Client: The target is an AA1-like domain-containing protein from Pleosporineae: MKFLAAATLFGFAAAAVETVTISNFGYVGVNGYPQISFQLSVDGVSCAADHFTADSLGNKCDNPEWTFDIFEAQGRKIRLHHTVDGVTHTGDFLIRLNGPIPTVLDQIGTSTADLDKITS

The starting binder is this nanobody: DVQLVESGGGLVQPGGSLRLSCAASGFTFGILVMGWFRQAPGKEREFIGAIILSGGTTYYAVSEKGRFTISRDNSKNTLYLQMNSLRPEDTAVYYCAALVNYLTPSGLPIFKRYWGQGTLVTVSS

Co-folded model of the target and the binder:
Amino acid sequence: MKFLAAATLFGFAAAAVETVTISNFGYVGVNGYPQISFQLSVDGVSCAADHFTADSLGNKCDNPEWTFDIFEAQGRKIRLHHTVDGVTHTGDFLIRLNGPIPTVLDQIGTSTADLDKITS
Amino acid sequence: DVQLVESGGGLVQPGGSLRLSCAASGFTFGILVMGWFRQAPGKEREFIGAIILSGGTTYYAVSEKGRFTISRDNSKNTLYLQMNSLRPEDTAVYYCAALVNYLTPSGLPIFKRYWGQGTLVTVSS
């Protein structure tokens, strides 16, 4: 169940929770190091990281308002950060991966979560 | 844009052989992995095997081990599938796939998967 734009039109900042979907998530380890990439449901934002270990923090997206942390191998748990006007909202995303090759995995479905925590 | 074109499909008798080709073009950055899949009528798409372009390591589905061989021409970005001892149950549309790096306009290194249109293999007496 998603909040409709009508809720955000009343100007209630505390009620205007941003909902994001991570899609097209891929994992590649074919070169002996991990690579991930994925897309956000917001304005075509793409995110990627490589050469990470578990607990990789502060990874970049192609829009500087967005960063993400990696908490599990292959990127199976992502914490997404959105910073606007000095305020950062976060949410956690579980990524389901499958593939016939252990070093090439694709997302099953999509992952959707609310950015309902403030961290700065 | 990246394009994958399969060729070499056709009608073959049981016990025969075919060699499929997949030509890759239109990429700006390196291909990471190329592979073959097939889909028989009424069935899910099935992994056959893949080759990691860095180092040339190959992977095969257990069910296809020993009859099918994947190779590539390093200079032409062409993937091959040699299929021997063909059986009627190998009848399917065979697809080439590739995983390709590219950079976003902001310089972010991402990867994308591409599929060919497929080539039909029919094994029948």

How does it sit?

Consultant: All structures and binding outcomes here are computed predictions, not measurements. Numbering runs sequentially along each chain, without an antibody scheme.

In the binder's CDR3, Phe111 lies across target strand residues Gly26 to Val28 and Gln35 to Ser37. Leu99 meets the target's Val28, Ile110 its Ser37, and Leu108 its patch around Ala48 and Asp62, while Arg113 forms a salt bridge with its Asp106. Elsewhere, binder Val33 and Ile52 touch target Val30, and binder Phe47 and Tyr59 rest against target Ile101.

Client: Each round swaps binder residues in the parent, our best design so far. Does isoleucine 110 to leucine, with phenylalanine 111 to leucine, cost us any binding?

Consultant: No, predicted binding improves, making this the parent. Leu111 keeps the ring's contacts and adds a backbone hydrogen bond to target Ser37. Leu110 shifts to target Ser46, and binder Asn101 gains a hydrogen bond to target Gln35. The loop may settle better, through either swap.

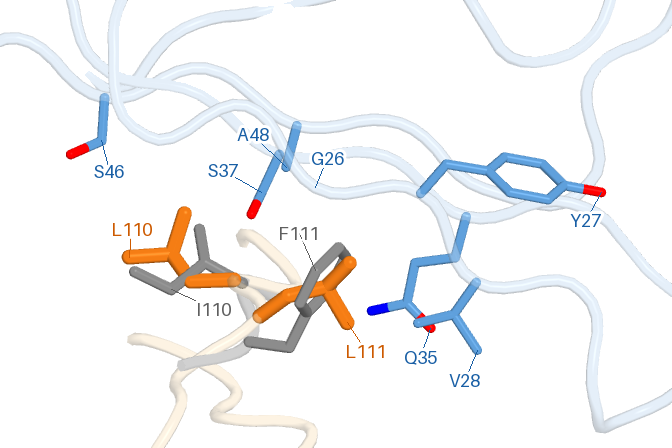
Isoleucine 110 and phenylalanine 111 (gray) become leucines (orange) beside target Val28, Ser37 and Ser46 (blue). Only one of the repeated predictions is pictured each time, with dashes for its possible hydrogen bonds; the text follows the consensus of the predictions, so the two can differ.

Client: Will the target be bound less tightly after isoleucine 52 to tryptophan, asparagine 101 to tyrosine and leucine 108 to phenylalanine?

Consultant: Yes, far less tightly in the prediction. The old residues meet target Val30, Gln35, Ala48 and Asp62, but the variant cannot be placed reliably. Crowding by the larger rings is only a guess.

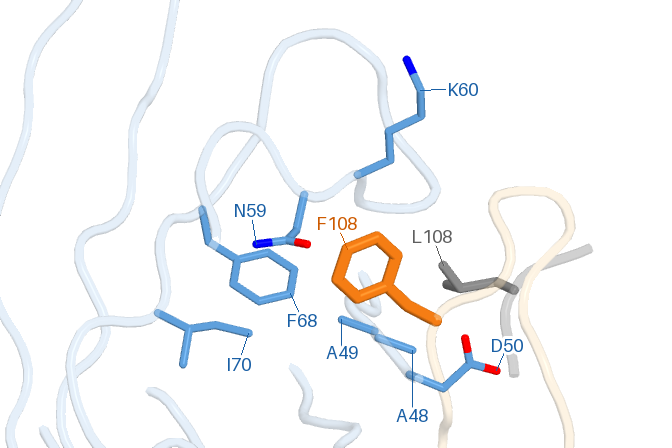
Leucine 108 to phenylalanine is overlaid on the earlier pose, near target Ala48, Asp50 and Lys60.

Client: Would a variant with leucine 32 to isoleucine and serine 54 to phenylalanine bind less well than the parent?

Consultant: No, it is predicted to bind about as well, and a tie leaves the parent in place. Ile32 loosens the contact with target Val28, and Phe54, like the serine, only grazes target Asn31.

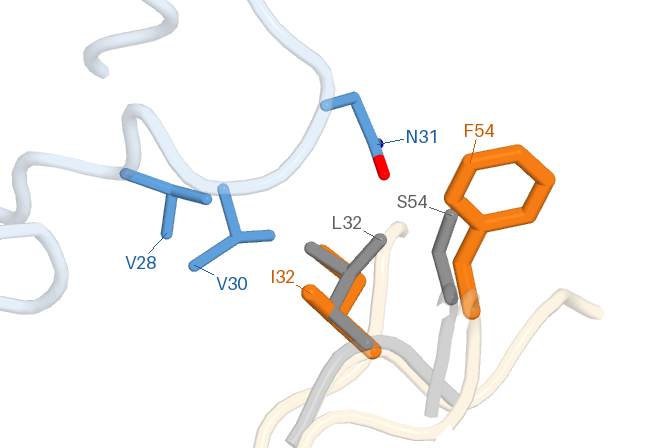
Leucine 32 to isoleucine and serine 54 to phenylalanine appear with target Val28, Val30 and Asn31.

Client: Is combining leucine 53 to tryptophan, serine 54 to glycine and leucine 99 to lysine a gain in affinity?

Consultant: Yes, predicted affinity improves, and all three carry forward. Lys99 still lies against target Val28, but adds a hydrogen bond to the target's Leu105 backbone and a salt bridge to its Asp106. Lysine's greasy stem and charged tip plausibly suit that mixed surface. Trp53 and Gly54 make no lasting contact, though they may contribute indirectly.

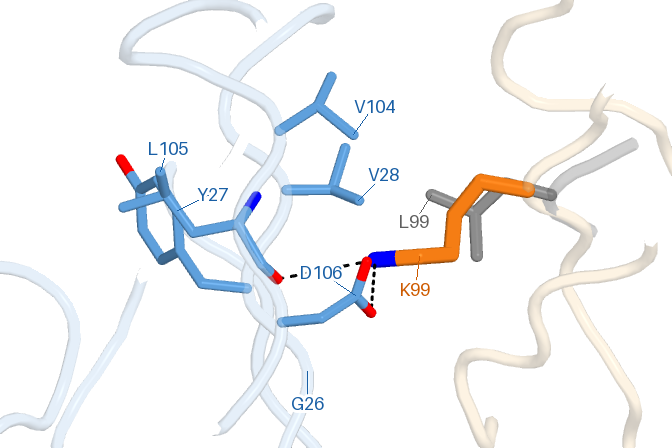
Leucine 99 to lysine is shown with target Val28, Leu105 and Asp106.

Client: Does isoleucine 52 to alanine, with proline 109 to serine, cost us anything?

Consultant: No cost; predicted binding holds. The smaller Ala52 still reaches target Val30, and Ser109, like proline, only skims the target around Ser37 and Ala48.

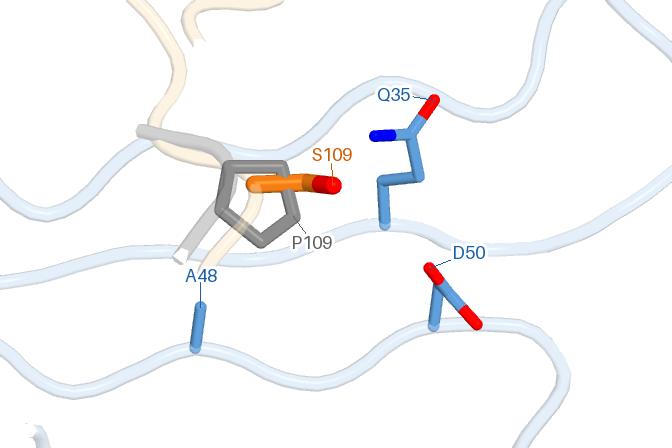
Proline 109 to serine appears beside target Gln35, Ala48 and Asp50.

Client: Will the target be held less tightly after tyrosine 59 to valine, lysine 99 to arginine and proline 109 to aspartate?

Consultant: No, about equally tightly, as modelled. Val59 retains target Ile101, and Arg99 reproduces lysine's interactions. Asp109 brings negative charge near target Asp50, with no evident net penalty.

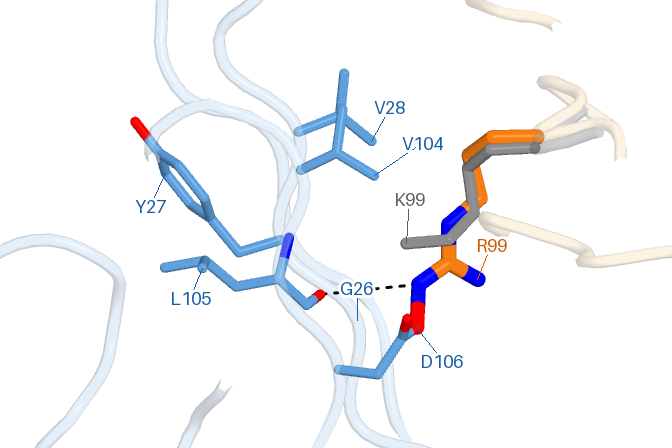
Lysine 99 to arginine is drawn with target Val28, Leu105 and Asp106.

Client: Would proline 109 to alanine plus arginine 113 to glutamine bind less well than the parent?

Consultant: No, it is expected to bind about as well. Ala109 stays peripheral. Gln113 gives up a salt bridge to target Asp106, and binder Lys99 loses its hydrogen bond to target Leu105, so neither link looks essential.

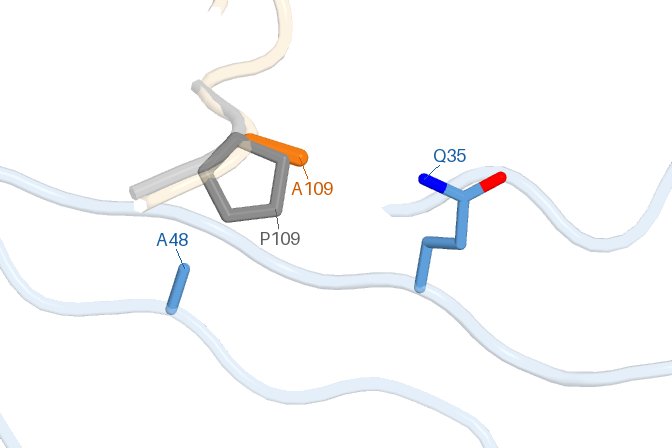
Proline 109 to alanine is shown near target Gln35 and Ala48.

Client: Is lysine 99 to leucine, with proline 109 to tyrosine, a gain-of-affinity pair?

Consultant: No, computed affinity is essentially unchanged. Leu99 keeps target Val28 but drops lysine's polar links, while Tyr109 only brushes the surface. That cautions against crediting lysine alone for the earlier gain.

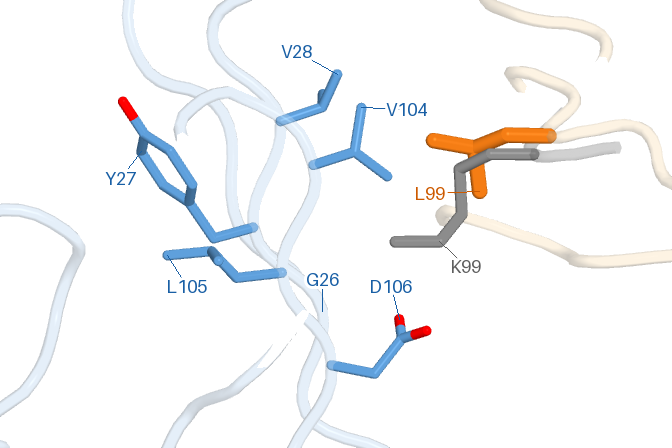
Lysine 99 to leucine appears with target Val28, Leu105 and Asp106.

Client: Does tyrosine 59 to lysine, with leucine 111 to aspartate, cost us binding?

Consultant: Yes, the predicted loss is large. Lys59 still meets target Ile101. Asp111 hydrogen-bonds to target Ser37 but abandons the target's Gly26, Tyr27, Gln35 and Ile36. Putting a charge where leucine sits probably costs more in lost hydration than that bond repays.

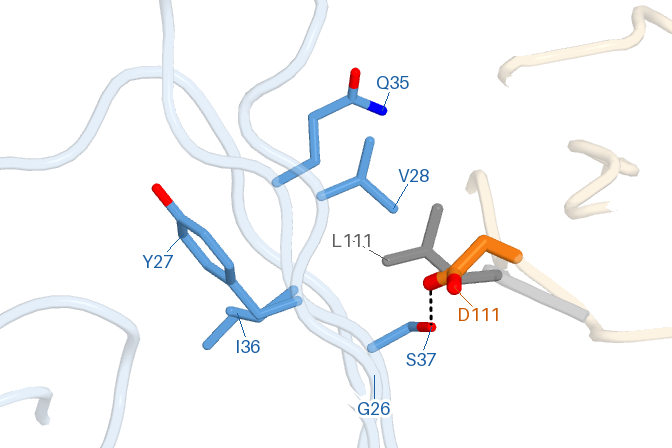
Leucine 111 to aspartate is drawn among target Val28, Gln35 and Ser37.

Client: Will binding be looser after tyrosine 59 to phenylalanine and leucine 111 to valine?

Consultant: No, it is modelled as about equally tight. Phe59 keeps target Ile101 without the hydroxyl. Val111 covers less, retaining target Gln35 and the backbone bond to target Ser37, so a smaller aliphatic group seems tolerable.

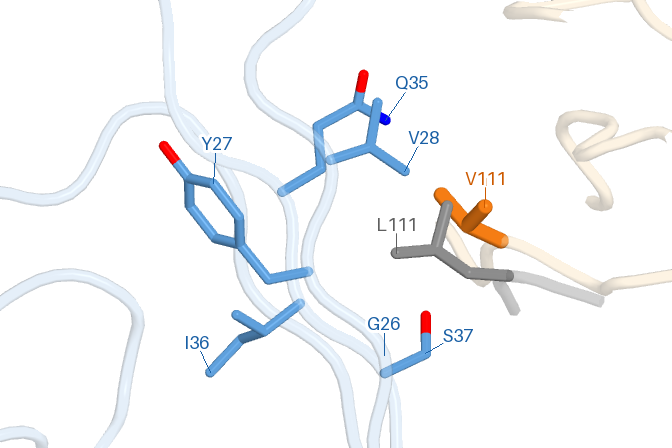
Leucine 111 to valine appears against target Val28, Gln35 and Ser37.

Client: Would asparagine 101 to serine plus leucine 111 to serine bind less well than the parent?

Consultant: Yes, far less well, by prediction. Ser101 loses the hydrogen bond to target Gln35. Ser111 keeps the backbone bond to target Ser37 but none of leucine's packing. Either loss could matter.

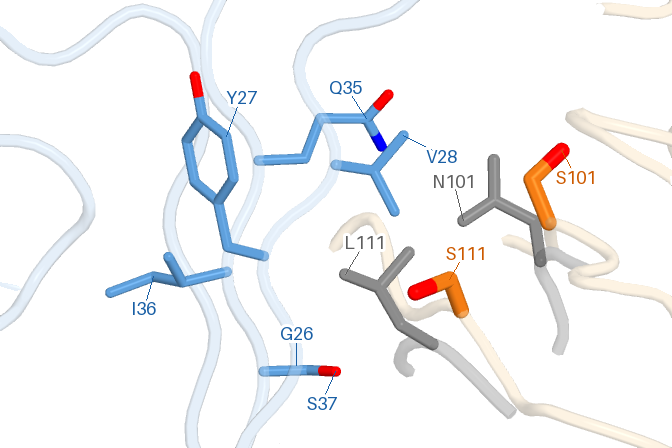
Asparagine 101 and leucine 111 become serines near target Val28, Gln35 and Ser37.

Client: Is isoleucine 52 to alanine, with proline 109 to leucine, a gain in affinity?

Consultant: Yes, predicted affinity improves, and this becomes the parent. Ala52 keeps target Val30, which binder Val33 now also meets, and binder Leu32 and Gly54 gain backbone hydrogen bonds to target Asn31. The earlier Ala52 variant with Ser109 only ties, so Leu109 appears to make the difference. Its faint contacts around target Ala48 don't explain why.

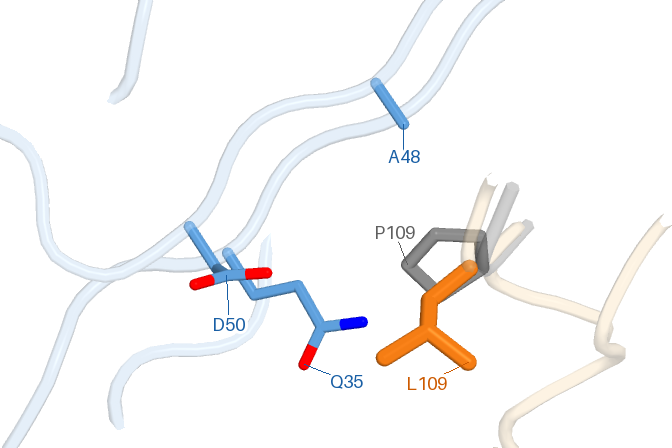
Proline 109 to leucine is shown beside target Gln35, Ala48 and Asp50.

Client: Does alanine 52 to histidine, with leucine 111 to tyrosine, cost us anything?

Consultant: Yes, a great deal of predicted binding. His52 hydrogen-bonds to target Thr103, and Tyr111 to the backbone of target Gly26 and Tyr27, but the bonds to target Ser37 and Asn31 disappear. The bulkier side chains may displace the loops.

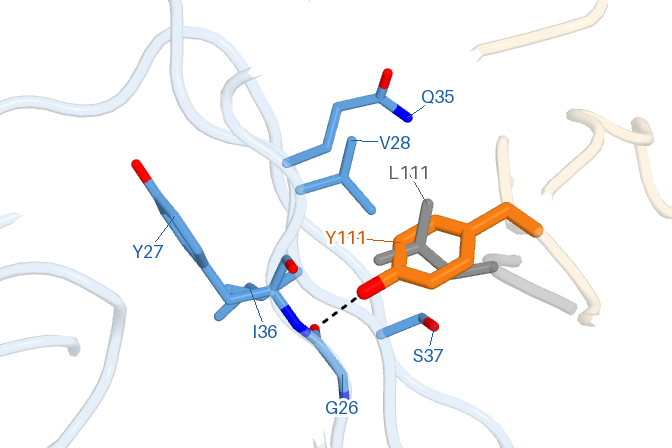
Leucine 111 to tyrosine appears with target Gly26, Tyr27 and Ser37.

Client: Will the target be bound less tightly after serine 106 to proline, leucine 108 to asparagine and leucine 111 to asparagine?

Consultant: Yes, less tightly, as computed. Pro106 preserves the contact with target Asp62. Both asparagines add hydrogen bonds, but Asn108 loses target Cys61, and Asn111's packing shrinks to target Gly26. Polar bonds seem a poor substitute for nonpolar coverage here.

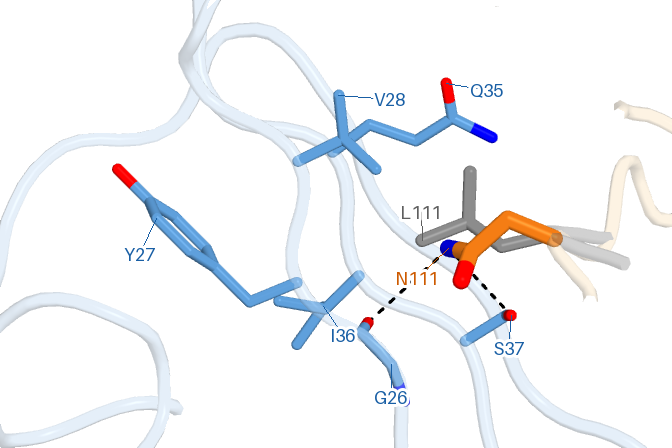
Leucine 111 to asparagine is drawn near target Gly26, Val28 and Ser37.

Client: Would leucine 108 to phenylalanine plus leucine 111 to phenylalanine bind less well than the parent?

Consultant: Yes, it is predicted to bind less well. Phe108 trades target Cys47 for Lys60, and binder Ser106 loses target Asp62. Phe111 keeps all of leucine's contacts, so contacts alone explain little; the rings may fit less comfortably.

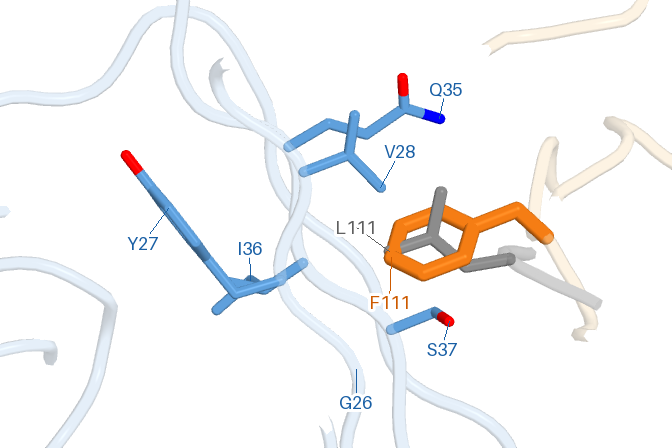
Leucine 111 to phenylalanine is shown against target Tyr27, Val28 and Ile36.

Client: Which design comes out best overall?

Consultant: The parent carrying Ala52, Trp53, Gly54, Lys99, Leu109, Leu110 and Leu111. It has a confidently modelled interface and is predicted to bind far better than the start: DVQLVESGGGLVQPGGSLRLSCAASGFTFGILVMGWFRQAPGKEREFIGAIAWGGGTTYYAVSEKGRFTISRDNSKNTLYLQMNSLRPEDTAVYYCAAKVNYLTPSGLLLLKRYWGQGTLVTVSS

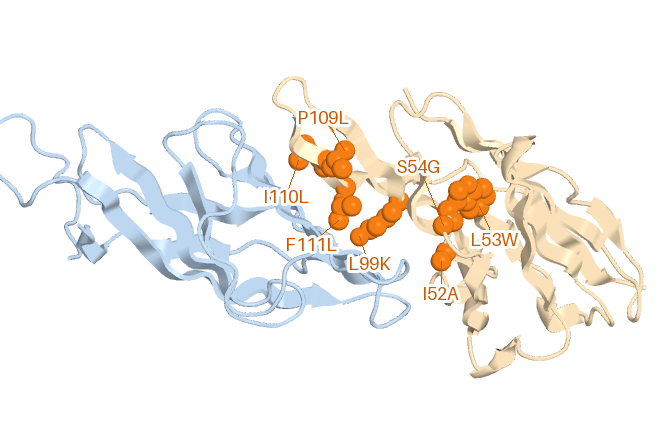
The final complex shows the target in pale blue, the binder in pale orange and the changed side chains as orange spheres.

Client: What does this target want from a binder?

Consultant: The predictions favor an aliphatic side chain at binder position 111, leucine or valine, over the target's strands, with a backbone bond to its Ser37. Around it, they favor Leu108 against the target's Ala48 and Asp62, Leu110 by its Ser46, Asn101 bonding to its Gln35, and leucine over serine at binder position 109.

Binder Phe37 and Phe47 cover target Pro100, while position 59, against target Ile101, tolerates varied side chains. Alanine suffices at binder position 52, with nearby backbone bonds to target Asn31. Binder Lys99 and Arg113 complement target Asp106, though either salt bridge appears dispensable.

The predictions disfavor polar or charged residues at binder position 111, and combinations that put aromatic rings at 52, 108 or 111. Those swaps always come with others, so blame on any one position remains an inference.